A tryptophan lies among the helices and loops of this site on the Antitoxin Xre/MbcA/ParS-like toxin-binding domain-containing protein from Verrucomicrobiota. The binder is a 118-residue nanobody. All structures and binding effects here come from computation, not measurement.

Target: MATVTKTKKSITAHPAFGTFRFSHRGARDYASLLQLYRDTFHLPQPMLVRLTGFSPRSVAKWGQGEAPSLKQEKALVEMDRLLDGLARVMEPAQVGRWLKQPNTAFDGSTPLQVVERGEIDRIWRMLYDLESGQPG

Starting nanobody: EVQLVESGGGVVQPGGSLRLSCAASGFTFSDYYMAWYRQAAGIERELIASINEYFLEKYVDSVKGRFTISRDNSENTMYLQMNSLRAEDTGLYYCARSRGRRSSLLYWGQGTLVTVSS

Structure prediction before any mutation:
Amino acid sequence: MATVTKTKKSITAHPAFGTFRFSHRGARDYASLLQLYRDTFHLPQPMLVRLTGFSPRSVAKWGQGEAPSLKQEKALVEMDRLLDGLARVMEPAQVGRWLKQPNTAFDGSTPLQVVERGEIDRIWRMLYDLESGQPG
Amino acid sequence: EVQLVESGGGVVQPGGSLRLSCAASGFTFSDYYMAWYRQAAGIERELIASINEYFLEKYVDSVKGRFTISRDNSENTMYLQMNSLRAEDTGLYYCARSRGRRSSLLYWGQGTLVTVSS
């Protein structure tokens, strides 16, 4: 007689199946998301590579339907949070130019150089200082 | 004493360009938001562009793409590059020191006149 068989509630969990984390941008997939960054924030692929570690080959693969690795998705989420923060304090179309220009608040470095040196916390501190004029 | 001295105003034809300067003294220039306001006859002074200590720029829609604010902290000077000027850009242009780390008081210069006419 058949015994009670546990319903296989998670044995087929799809490792790439999850909520697309960038629908707030109006993108449907990762390739269109990166194109949106280029068009909205004026962040061409070479700059995205410097900010995140992506390669143009990875972007091409995503355009063909391949999902990013977990490491790539994490880097993209972190970059997206940065872009969201910058858009709260400047026009999105200015982000690319701002990242490339020498800045006395960063001792003459560009903000992009600050990120490349592993000093991105200085930019997060800037955003925190600009937005934390209110308790709570 | 905070001092803000605007210069560079003048008469130009529509489609022309002007560059305004604001020489600042009496405070730590690099610590403050700096801004340009303009006032046409019979209208309240309006903010048109600002730049903060992190070089973040903001513009009102009517000047986006035509005007560029900038600052040179080594010279304590703010600039406004105005391109593709229109008759409605005519007015008195004021340099302003806005908020900073130590004060939120707004200070104004005397203004420089920009006239766009054929």

Numbering is sequential along each chain, not by an antibody scheme. The tryptophan is target W98, which the nanobody meets through CDR2. Binder Y54 makes backbone hydrogen bonds to target W98 and N103, with binder F55, L56 and E57 in contact alongside. From the framework, K64 forms a salt bridge with target E91, and N73 hydrogen-bonds to target T104. Each mutant is built on the running best, initially this design, and compared with it.

## Mutant 1: E53D

The E53D change seems to hurt predicted binding. Binder E53, in CDR2, only grazes target N103 and A105, yet shortening it by one methylene leaves no reliably modelled complex. Such light contacts do not explain the loss.

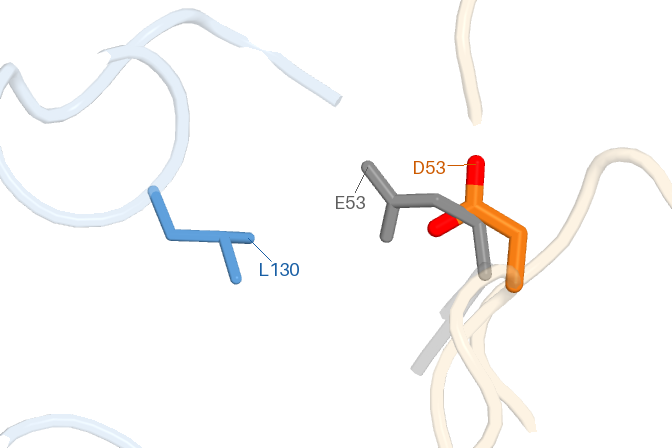
E53D near target L130, with the old side chain gray, the new one orange and target residues blue. The close-ups each come from a single predicted structure, whose polar contacts are dashed; the description keeps to bonds found in a majority of the models.

## Mutant 2: E57P

E57P — predicted call: worse. Binder E57 rests against target Q94 and forms a salt bridge with target R97. Proline removes the charge and constrains the backbone, either of which could explain why the mutant cannot be placed with confidence.

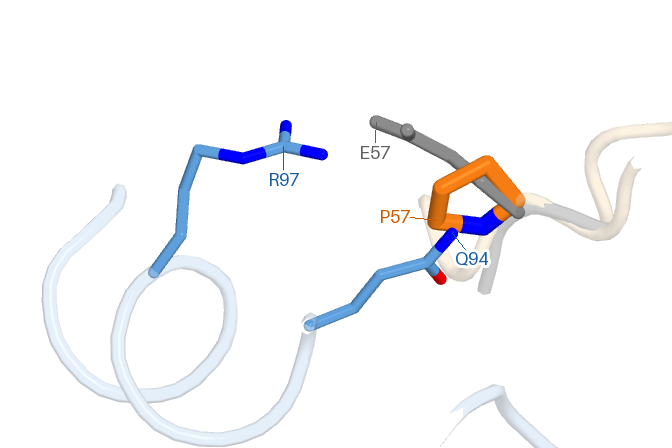
E57P laid onto the earlier pose, beside target Q94 and R97.

## Mutant 3: Y33A/F55G/E57T

After Y33A/F55G/E57T, the predicted affinity for the target is lower. Beforehand, Y33 in CDR1 brushes target L130, binder F55 leans on target N103, and binder E57 pairs with target R97. Losing two rings and a charge leaves the binding mode uncertain, and no single mutation can be blamed. The start remains the running best.

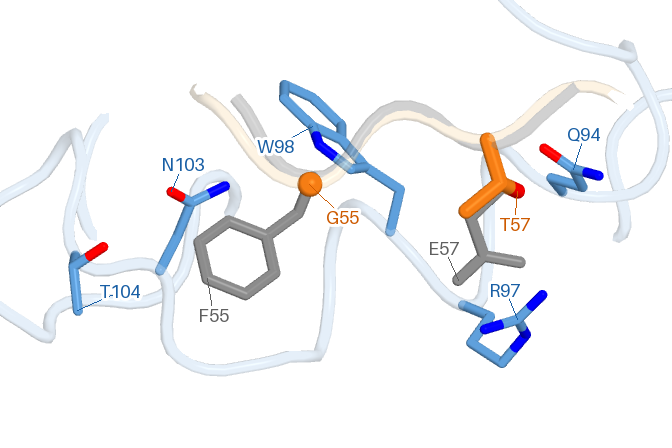
E57T and F55G laid onto the earlier pose, with target Q94, R97, W98 and N103.

## Mutant 4: L56I

The L56I change seems to help predicted binding greatly. In CDR2, leucine lies against target V89, M90, W98 and L130. Isoleucine keeps V89 and M90 but trades the other two for M126. The side chains are the same size, so branching closer to the backbone probably suits the shape of this hydrophobic patch. This mutant becomes the running best.

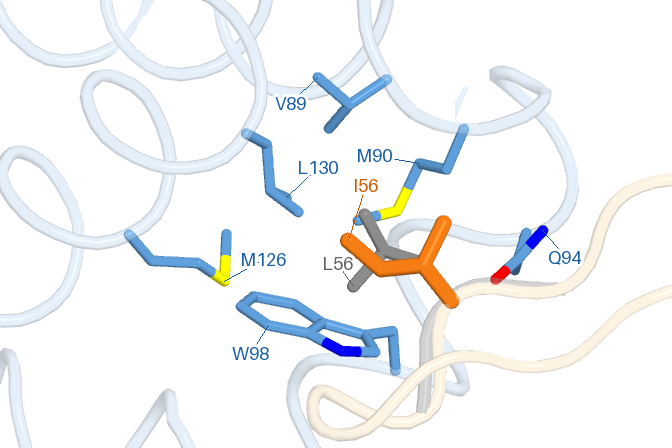
L56I among target V89, M90, W98, M126 and L130.

## Mutant 5: Y54H/I56L/R101H

Y54H/I56L/R101H — predicted call: far worse. Histidine puts a smaller, more polar ring where binder Y54 meets target A105, M126 and L130, while I56L undoes the previous gain. Binder R101, in CDR3, has no consistent contact to lose. The CDR2 mutations are the likelier causes, but no dependable structure emerges to check this.

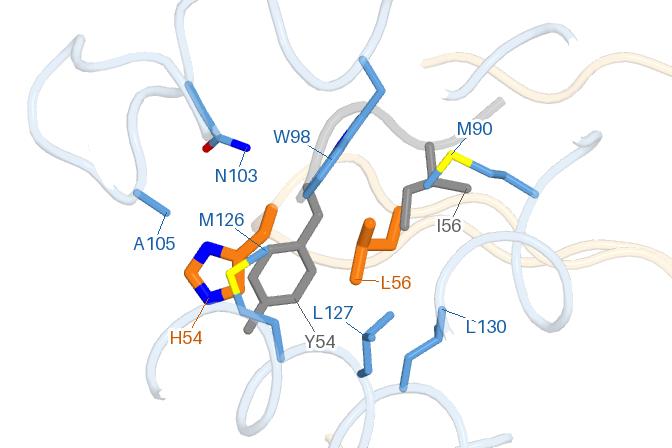
Y54H and I56L with target M90, W98, N103, A105, M126 and L130.

## Mutant 6: Y33S/E53D/S103G

After Y33S/E53D/S103G, the modelled affinity is higher. Binder S33 gives up the tyrosine's faint contact with target L130, binder D53 still grazes target N103 and A105, and CDR3 position 103 has no steady partner before or after.

The new contact is next door, where binder R102 settles against target L130. A flexible glycine or the room left by the tyrosine may permit this, but neither is isolated. All three mutations carry forward, including E53D, which was unfavorable alone in the starting design.

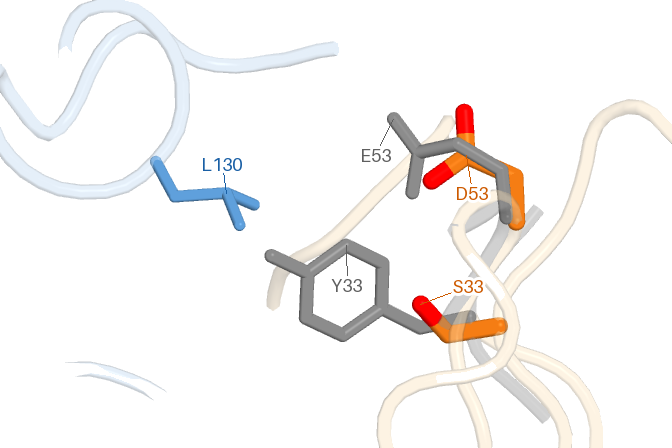
E53D and Y33S near target L130.

## Mutant 7: L105F

The L105F change seems to help computed binding. Neither leucine nor phenylalanine at this CDR3 position keeps a contact with the target, so the interface offers no direct explanation. The larger ring might steady the loop from within the nanobody. L105F joins the running best.

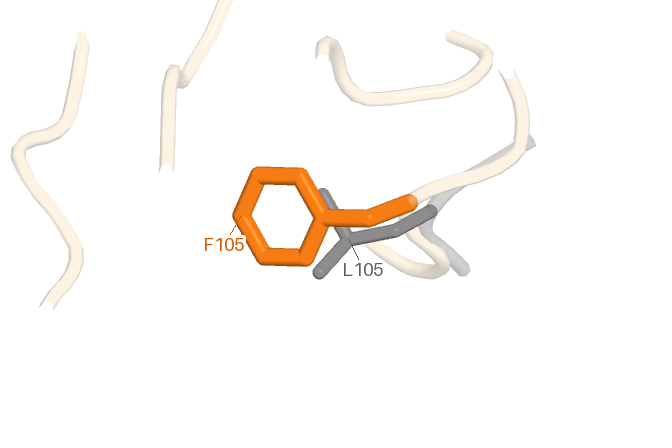
L105F, with no target residue close enough to draw.

## Mutant 8: Y54I

Y54I — predicted call: far worse. In the running best, binder Y54 now also hydrogen-bonds to target D129. Isoleucine retains the backbone bonds and the contacts with target M126 and L130, but loses A105 and D129.

Binder N73 also loses its bond to target T104, and binder R102 its salt bridge to D129. New contacts from binder F55 to target Q94 and Q101 do not compensate. Tyrosine's reach and hydroxyl appear to support the surrounding interface.

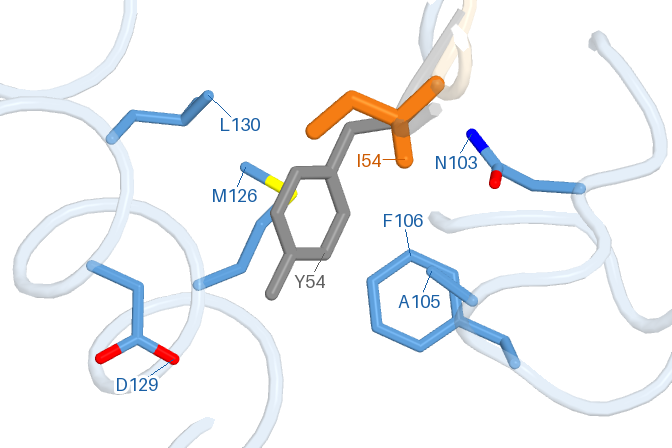
Y54I facing target N103, A105, M126, D129 and L130.

## Mutant 9: Y54L

After Y54L, the expected affinity is lower. Leucine loses and gains the same contacts as isoleucine, so they do not explain its milder penalty. Both results suggest that hydrophobic bulk alone cannot replace a ring that touches target A105 and carries a hydroxyl toward D129. Binder Y54 stays.

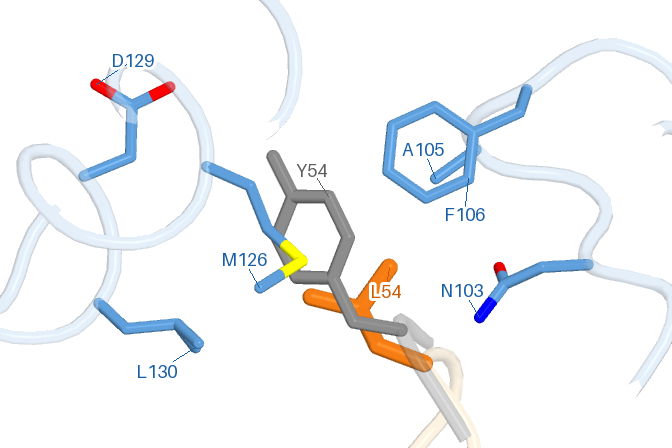
Y54L facing target N103, A105, M126, D129 and L130.

## Mutant 10: K58F

The K58F change seems to do essentially nothing to predicted binding. This CDR2 lysine only skims target V89, and phenylalanine finds no lasting contact. Being near a hydrophobic patch apparently earns little unless the side chain engages it. The mutation is not kept.

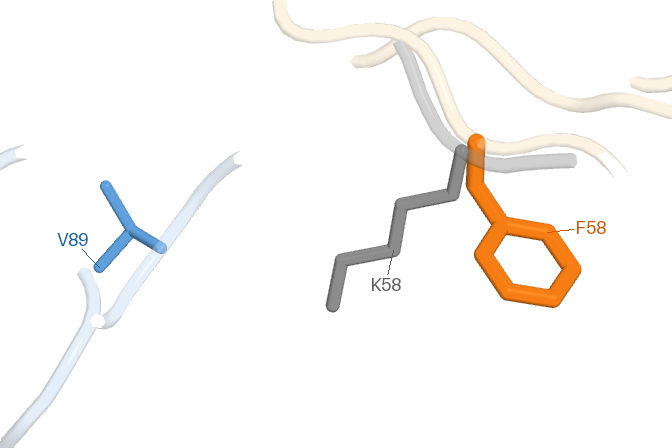
K58F beside target V89.

## Mutant 11: F55W

F55W — predicted call: worse. The CDR2 tryptophan preserves the contact with target N103 and adds a hydrogen bond to target T104, while binder R101 reaches target G136. These gains do not explain the decline. The larger ring may fit less comfortably against the target loop, and F55 is retained.

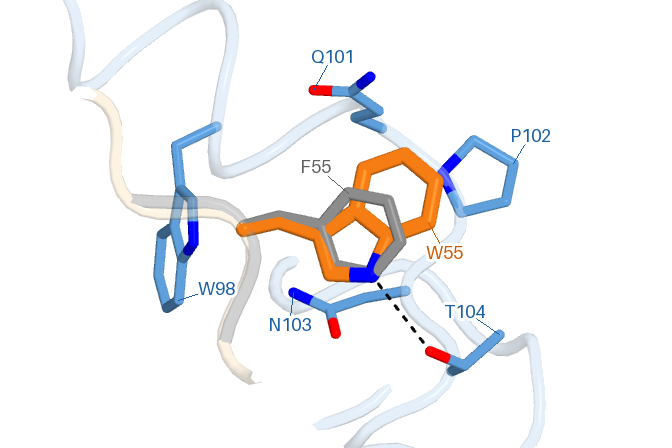
F55W with target W98, Q101, P102, N103 and T104.

## Mutant 12: N52I/Y54R/F55L

After N52I/Y54R/F55L, the predicted affinity is much lower. Binder N52 has only a glancing contact with target L130, but the other mutations strip both rings from the CDR2 contact surface, and no trustworthy complex results. Arginine's charge may sit poorly against target M126 and L130, though its share of the loss is unknown.

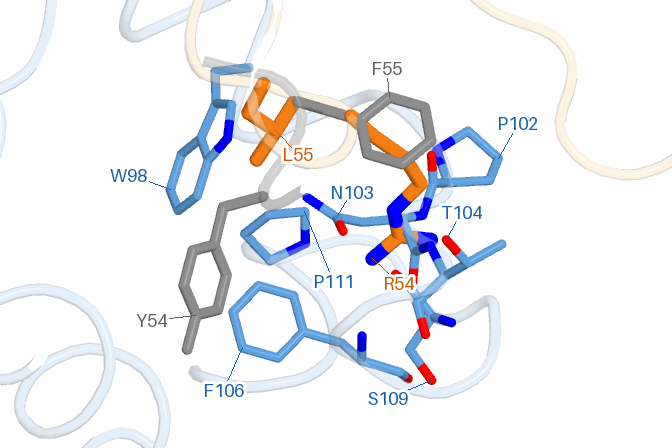
Y54R and F55L laid onto the earlier pose, with target W98, P102, N103, T104 and F106.

## Mutant 13: E57T

The E57T change seems to hurt modelled binding. Threonine keeps this CDR2 position's backbone hydrogen bond to target Q94 and replaces the packing there with another hydrogen bond. Short and neutral, it cannot form the salt bridge with target R97, which is the likely cost. E57 stays.

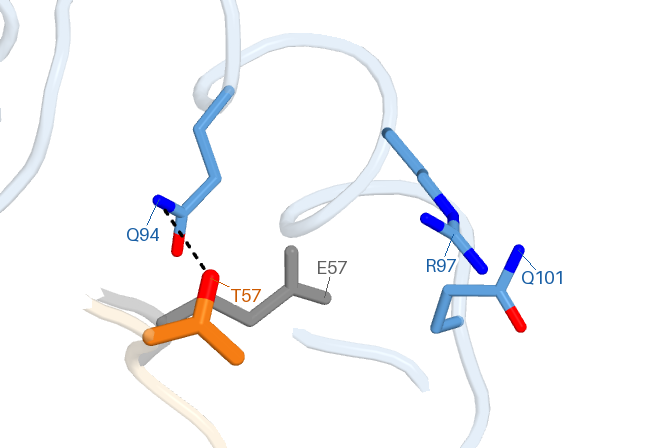
E57T beside target Q94, R97 and Q101.

## Mutant 14: I56L

I56L — predicted call: far worse. Leucine returns to target W98 and L130 and leaves M126, while neighboring binder E57 loses both its backbone bond and its packing with target Q94. The preference for isoleucine thus holds in a second background, perhaps partly because it positions the adjacent CDR2 backbone.

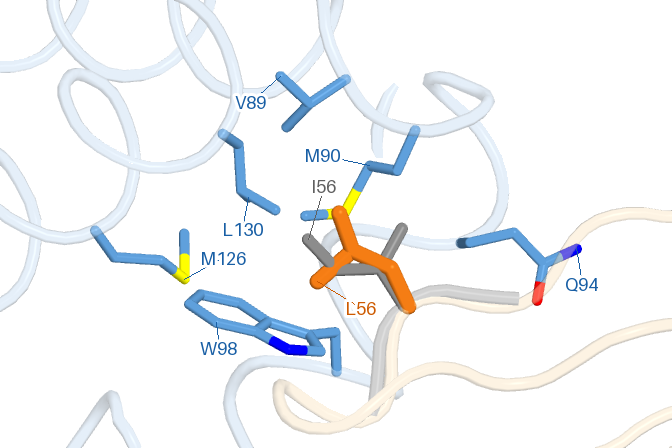
I56L among target V89, M90, Q94, W98, M126 and L130.

## Mutant 15: Y54F/F55L/Y59R

After Y54F/F55L/Y59R, the computed affinity is lower. Binder F54 keeps tyrosine's backbone bonds and packing and adds target F106, but has no hydroxyl for target D129. Binder L55 holds target N103 and gains a backbone bond to Q94. Further along CDR2, R59 loses tyrosine's light touch on target R97. The missing hydroxyl is a plausible cause, but the three effects cannot be separated.

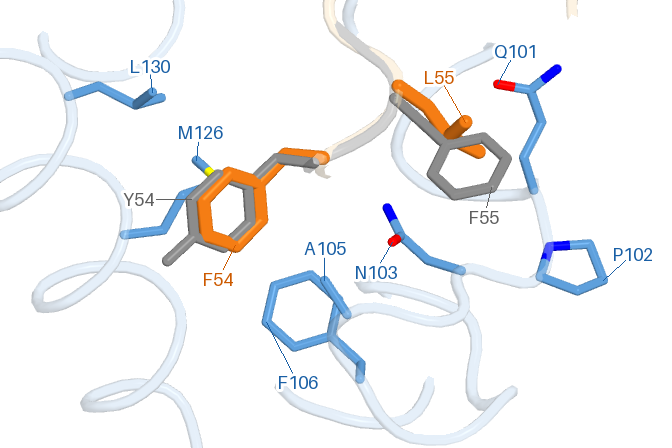
Y54F and F55L with target N103, A105, F106, M126 and L130.

## Mutant 16: R102M

The R102M change seems to weaken predicted binding. This CDR3 arginine pairs with target D129 and lies against L130, a setting that suits a charged tip on a long aliphatic stem. Methionine loses both and touches target G133 instead, apparently a poor exchange. R102 is retained.

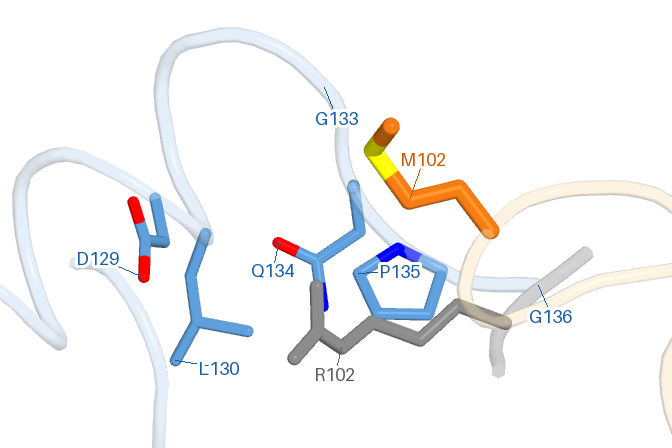
R102M with target D129, L130 and G133 through G136.

## Mutant 17: Y59K

Y59K — predicted call: far worse. Binder Y59 in CDR2 scarcely meets target R97, and lysine has no stable contact, yet the nanobody shifts on the target. Binder F55 leaves target N103 for V89, M90 and W98, binder I56 loses V89, and binder Y54 loses its bond to D129. The tyrosine may therefore support the binding geometry indirectly.

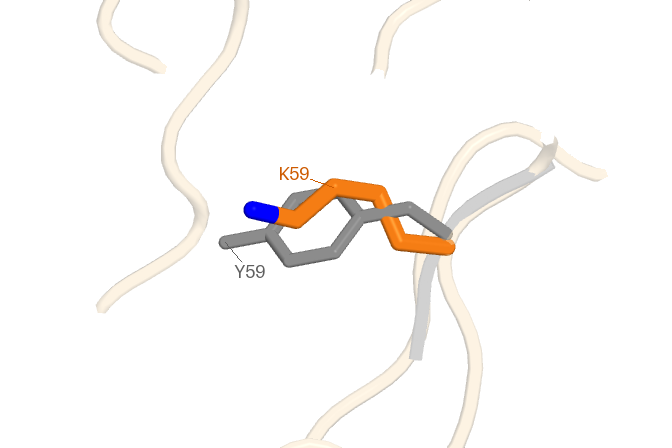
Y59K with the old binder laid onto the new pose and no target residue close enough to draw.

## The resulting design

The overall best is mutant 7, which carries Y33S/E53D/L56I/S103G/L105F. It is predicted to bind far better than the start, with a confidently modelled interface.

Final nanobody: EVQLVESGGGVVQPGGSLRLSCAASGFTFSDYSMAWYRQAAGIERELIASINDYFIEKYVDSVKGRFTISRDNSENTMYLQMNSLRAEDTGLYYCARSRGRRGSFLYWGQGTLVTVSS

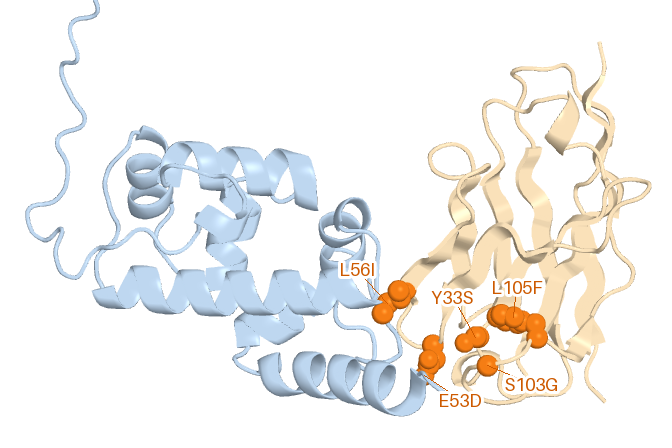
The final complex, with the target pale blue, the binder pale orange and side chains that differ from the start as orange spheres.

The predictions favor an interface carried by binder positions 54 to 57. Position 54 prefers tyrosine, with its ring against target A105, M126 and L130, a hydrogen bond to D129, and backbone bonds to W98 and N103. Position 55 does better with phenylalanine than tryptophan against target N103. Position 56 strongly prefers isoleucine to leucine on target V89, M90 and M126, and position 57 favors glutamate, which engages target Q94 and R97.

Around this core, the predictions favor arginine at binder 102 for target D129 and L130, along with binder Y59 and F105, despite their having little or no direct contact. Framework K64 and N73 hold target E91 and T104, though neither is tested by mutation.

The changes to avoid, by these predictions, are aliphatic replacements for binder Y54, leucine at 56, lysine at 59, and neutral residues that break the salt bridges at 57 and 102.